Target, Hsc66 from Pseudomonadota: MALLQISEPGLSAAPHQRRLAAGIDLGTTNSLVATVRSGQAETLPDRQGRYLLPSVVNYQPSGLSVGYDARQNAALDPVNTISSVKRMMGRSLVDIQTRYPHLPYQLQASENGLPMIQTAGGLLNPVRVSADILKALAARATEALAATSTAW

Starting design, a 92-residue minibinder: QDHEEDYTVYFFEDEDNNGNLLLLFIMQSDKHLYIVIFRGNDVVVEVAVASDDVKDFGEKPLTVDFEGEIVTVKNIDEAADVAFDFAKRKLQ

The site on Hsc66 centers on a helical stretch running from V127 to A138, which mixes nonpolar residues with the basic R128 and K135. Nearby are the target's M89 and G90 and further basic residues, including R18, K86, R87, R91 and R99. The binder lays its strands against the helix, and its acidic N-terminal loop reaches toward the target's R87, R91 and R99. All structures and binding changes described here are computational predictions, not observations.

## Candidate 1: D6->V + Y10->R

In the starting design, binder loop residue D6 grazes the target's M1, A2 and K86, while Y10, on strand 1, rests against target Q5. The pair of substitutions is predicted to be highly damaging, and no reliable pose emerges. Removing an acid and adding a base may suit this basic site poorly, but the two effects cannot be separated.

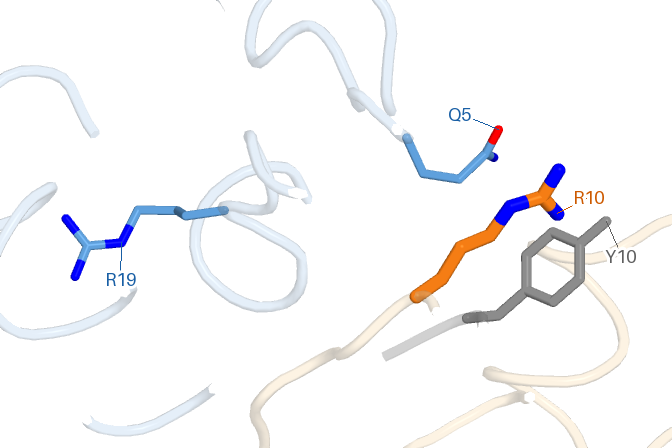
Y10->R beside target Q5 and R19, with the old side chain gray, the new one orange and target residues blue. Here and below, any dashes link polar atoms that lie close in one sampled model; the description keeps to bonds found in a majority of the models.

## Candidate 2: Y34->R

Binder Y34, on strand 3, packs against target M89 and V127 and hydrogen-bonds to the backbone of target G90. Predicted binding is sharply reduced, and the model cannot place the binder with confidence. A flexible, charged arginine is probably a poor replacement for a ring that combines nonpolar packing with a well-placed hydroxyl.

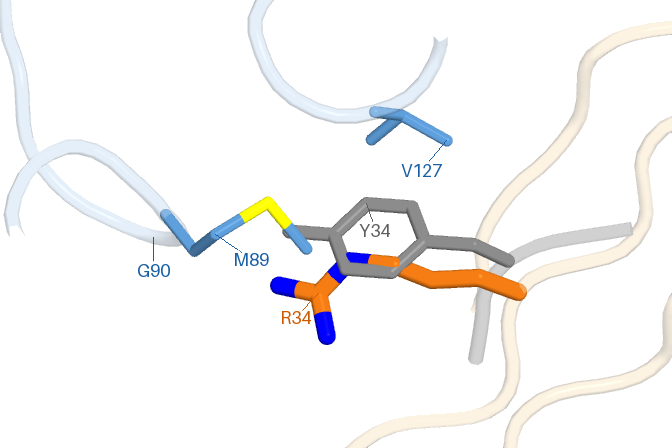
Y34->R with target M89, G90 and V127.

## Candidate 3: E5->G

E5, in the binder's N-terminal loop, only brushes target K86, M89 and G90. Glycine here is expected to hurt badly, and the pose becomes uncertain. Such faint contacts do not explain the size of the effect, though lost charge or a looser loop could contribute.

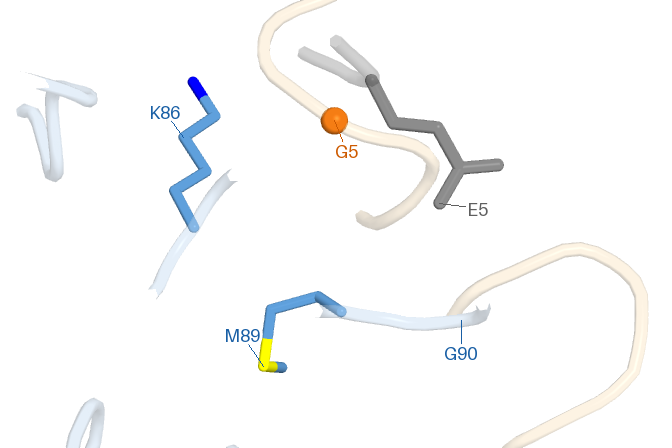
E5->G with target K86, M89 and G90.

## Candidate 4: E5->D + D6->E

These substitutions exchange the binder's neighboring acids, both of which lightly touch target K86. The candidate scores below the current lead, still the starting design, and has no dependable pose. Net charge is unchanged, so side-chain reach or loop shape may matter at one or both positions.

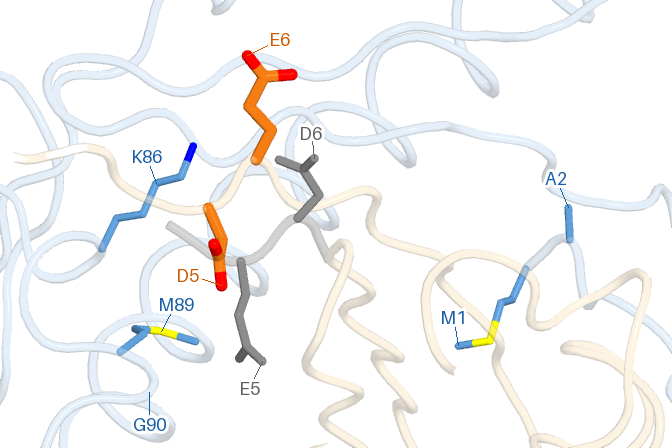
E5->D + D6->E with target M1, A2, K86, M89 and G90.

## Candidate 5: Y7->W + F25->W

Binder Y7 lies against target M89, and F25, on strand 2, covers L134, K135 and A138 of the target helix. Enlarging both rings is predicted to be very harmful. No trustworthy pose results. Crowding is a plausible cause, although either tryptophan could be responsible.

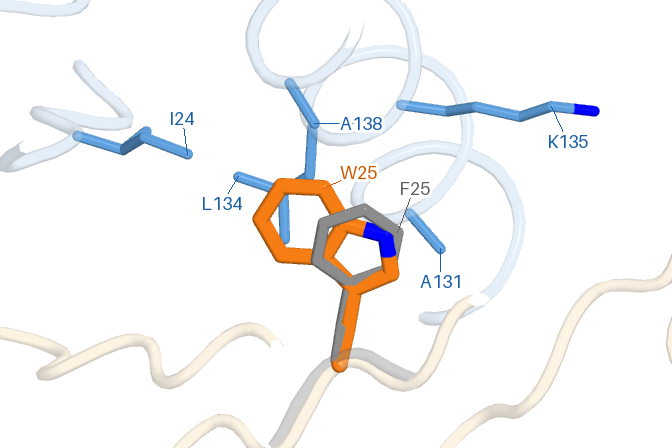
F25->W, laid onto the earlier design's pose, with target I24, A131, L134, K135 and A138.

## Candidate 6: L23->E

L23, on binder strand 2, packs against target K135. The substitution is predicted to be advantageous, and this candidate becomes the current lead.

E23 forms a salt bridge with that lysine, answering a charge that leucine cannot. This appears to outweigh the loss of hydrogen bonds from binder Y34 to target G90 and from binder N41 to target K135.

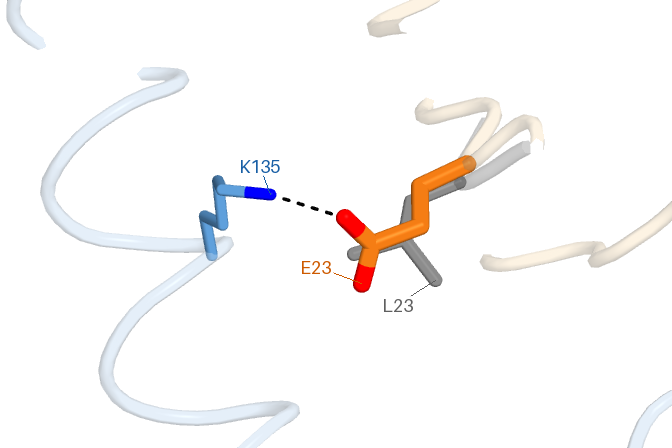
L23->E with target K135.

## Candidate 7: H3->D + E15->Q

In the current lead, binder H3 makes glancing contact with target R91, and E15, on strand 1, has no persistent target partner. Predicted binding is improved, so both substitutions are carried forward.

D3 lightly touches target R91 and R99, while Q15 stays out of steady contact. Binder Y34 regains its hydrogen bond to target G90, and binder E4 stops packing on target K86. Attraction between aspartate and the arginines is a reasonable explanation, but neither substitution is tested alone.

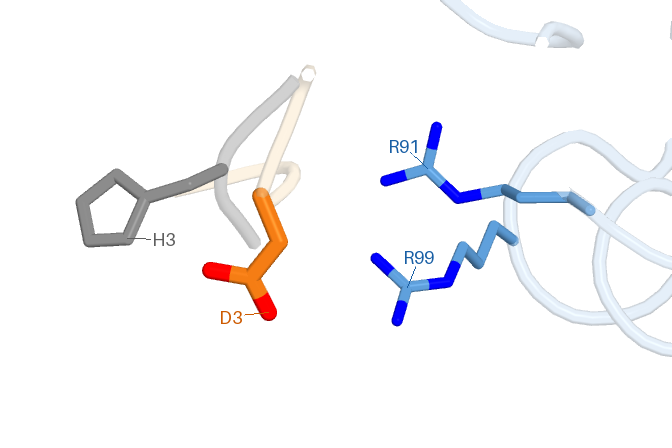
H3->D with target R91 and R99.

## Candidate 8: Y34->I

Binder Y34 again packs on target M89 and V127 and bonds to the G90 backbone. With isoleucine, the candidate scores far below the current lead and lacks a convincing pose. Taken with the arginine result, this suggests that neither length nor nonpolar character alone replaces tyrosine's ring and hydroxyl.

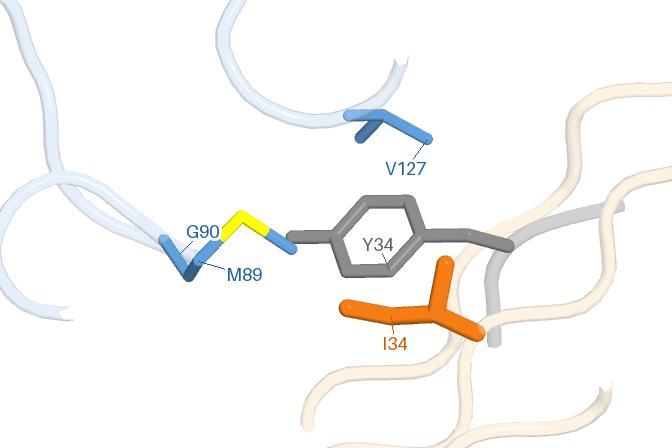
Y34->I with target M89, G90 and V127.

## Candidate 9: V9->A

V9, on binder strand 1, sits against target L134. Trimming it to alanine is expected to hurt. A9 still reaches the leucine, but its smaller side chain probably fills this nonpolar patch less completely.

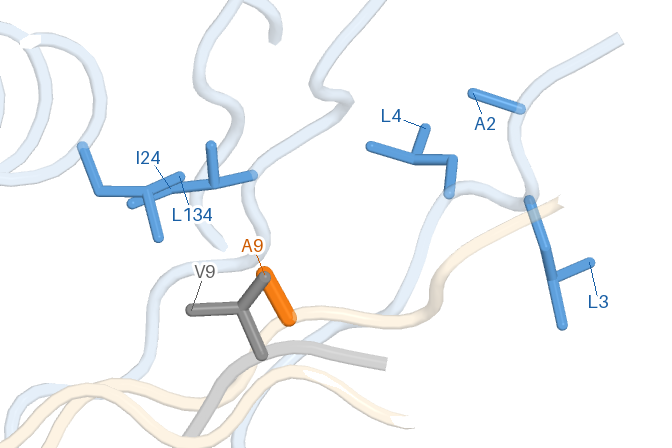
V9->A with target A2, L3, L4, I24 and L134.

## Candidate 10: D3->Y

Binder D3 lies at the edge of contact with target R91 and R99. Tyrosine in its place is predicted to be harmful. Y3 makes a backbone hydrogen bond to R91, but that apparently does not compensate for removing a negative charge near the arginines.

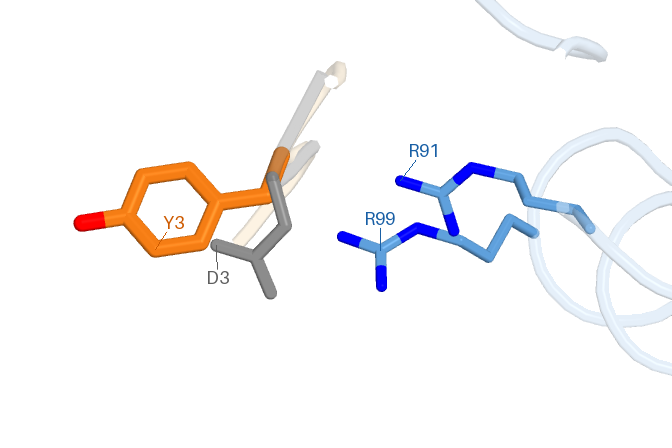
D3->Y with target R91 and R99.

## Candidate 11: E13->D + D14->M

Neither E13 nor D14, both on binder strand 1, holds a steady target contact in this model of the current lead. The combination is predicted to be tolerated, without a gain, and is not retained.

D13 grazes target R18, and M14 finds no lasting partner. The pose shifts, and binder N41 loses its backbone hydrogen bond to target R128. This end of the strand seems to be only loosely engaged.

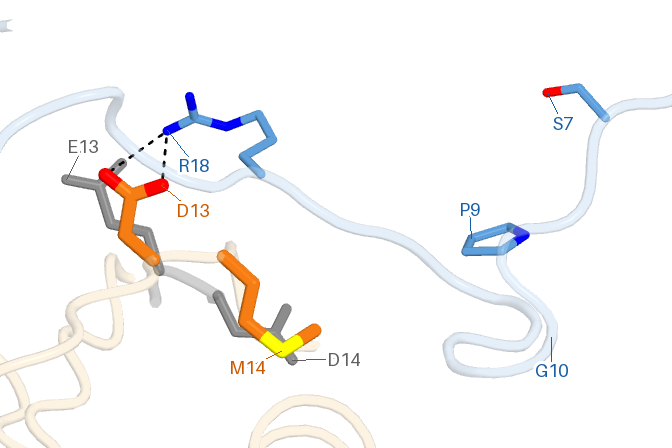
E13->D + D14->M with target S7, P9, G10 and R18.

## Candidate 12: F25->D

Binder F25 spans target L134, K135 and A138. Predicted binding is greatly reduced with aspartate, and the binder's placement is unresolved. Although a lysine is nearby, the substitution probably strips away broad packing and leaves a charge against nonpolar surface. The tryptophan-containing candidate is also consistent with a need for a close fit here.

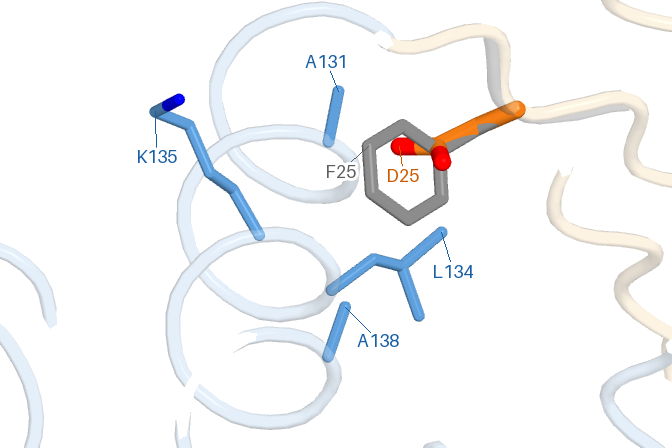
F25->D, laid onto the earlier design's pose, with target A131, L134, K135 and A138.

## Candidate 13: E5->Q

Binder E5 now just skims target K86. The glutamine candidate scores below the current lead. Q5 keeps the same faint contact, so the contacts offer no explanation. A preference for both glutamate's charge and its length would fit all the variants tried here.

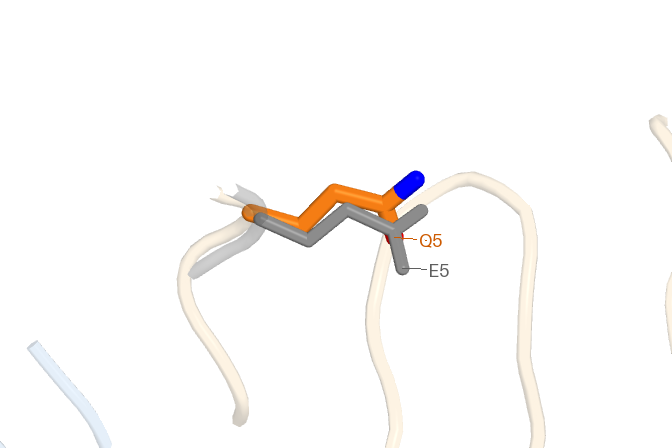
E5->Q, with no target residue close enough to be drawn.

## Candidate 14: E46->M

E46, on binder strand 4, hydrogen-bonds to target N125. Methionine is expected to help substantially, and this candidate becomes the current lead.

M46 gives up the hydrogen bond and packs against target V127 and R128. Its flexible, nonpolar side chain likely suits the valine and the hydrocarbon portion of the arginine better than a carboxylate does.

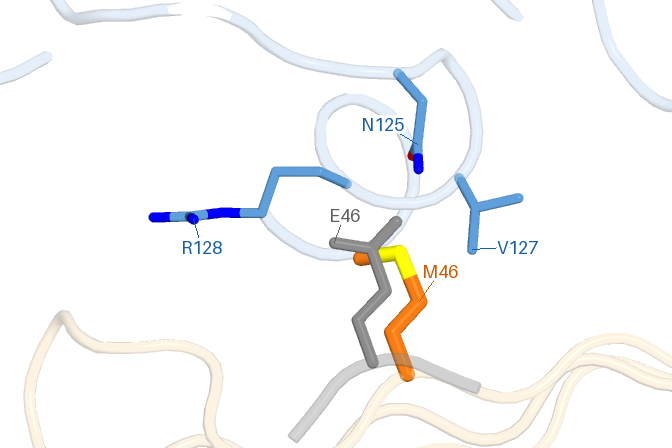
E46->M with target N125, V127 and R128.

## Candidate 15: E4->D + E13->M

Binder E4 hydrogen-bonds to target T28 and packs on T28 and R87. In this lead, binder E13 packs against target R19 and forms a salt bridge with it. Predicted binding is essentially unchanged, and the substitutions are not kept.

D4 loses T28, stays against R87 and gains a salt bridge with target R91. M13 only brushes target H16 and R18, and binder M27 no longer packs on target S130. The new salt bridge may offset these losses.

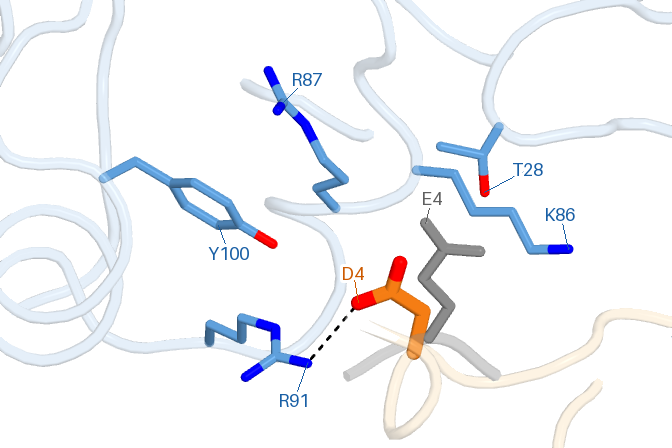
E4->D with target T28, K86, R87, R91 and Y100.

## The resulting design

The best design is candidate 14, which carries H3->D + E15->Q + L23->E + E46->M. It scores far above the starting design, and its predicted interface is confident.

Final sequence: QDDEEDYTVYFFEDQDNNGNLLELFIMQSDKHLYIVIFRGNDVVVMVAVASDDVKDFGEKPLTVDFEGEIVTVKNIDEAADVAFDFAKRKLQ

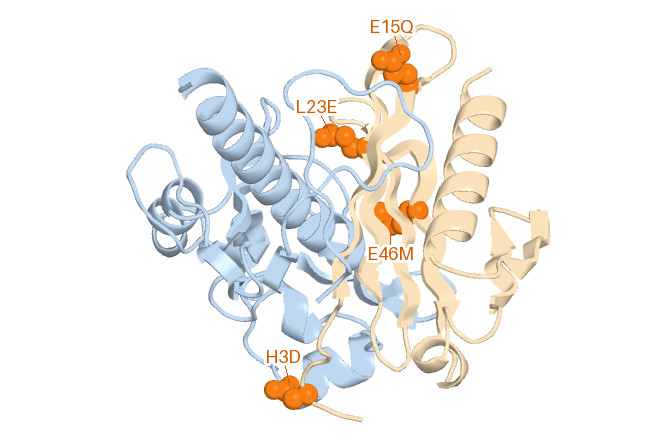
The whole final complex, with the target pale blue, the binder pale orange and side chains that differ from the start as orange spheres.

## What the predictions favor

The predictions favor a closely fitted nonpolar face against the target helix. Binder V9 and F25 cover target L134, with F25 extending to K135 and A138, and M46 packs on target V127 and R128. Binder position 34 favors tyrosine, which packs on target M89 and V127 while bonding to the G90 backbone. Binder F11, M27, V36 and F38 extend this face but are not varied.

Around it, acids are favored opposite the target's basic residues. In the final model, binder E23 pairs with target K135, D3 with R91 and R99, and D6 with K86. Glutamate is preferred at binder position 5 despite its faint contacts, whereas positions 13 and 14 appear more permissive.

The predictions argue against shrinking binder V9, placing an acid at position 25, replacing Y34 with arginine or isoleucine, enlarging Y7 and F25 together, or removing the acids at positions 3 and 5.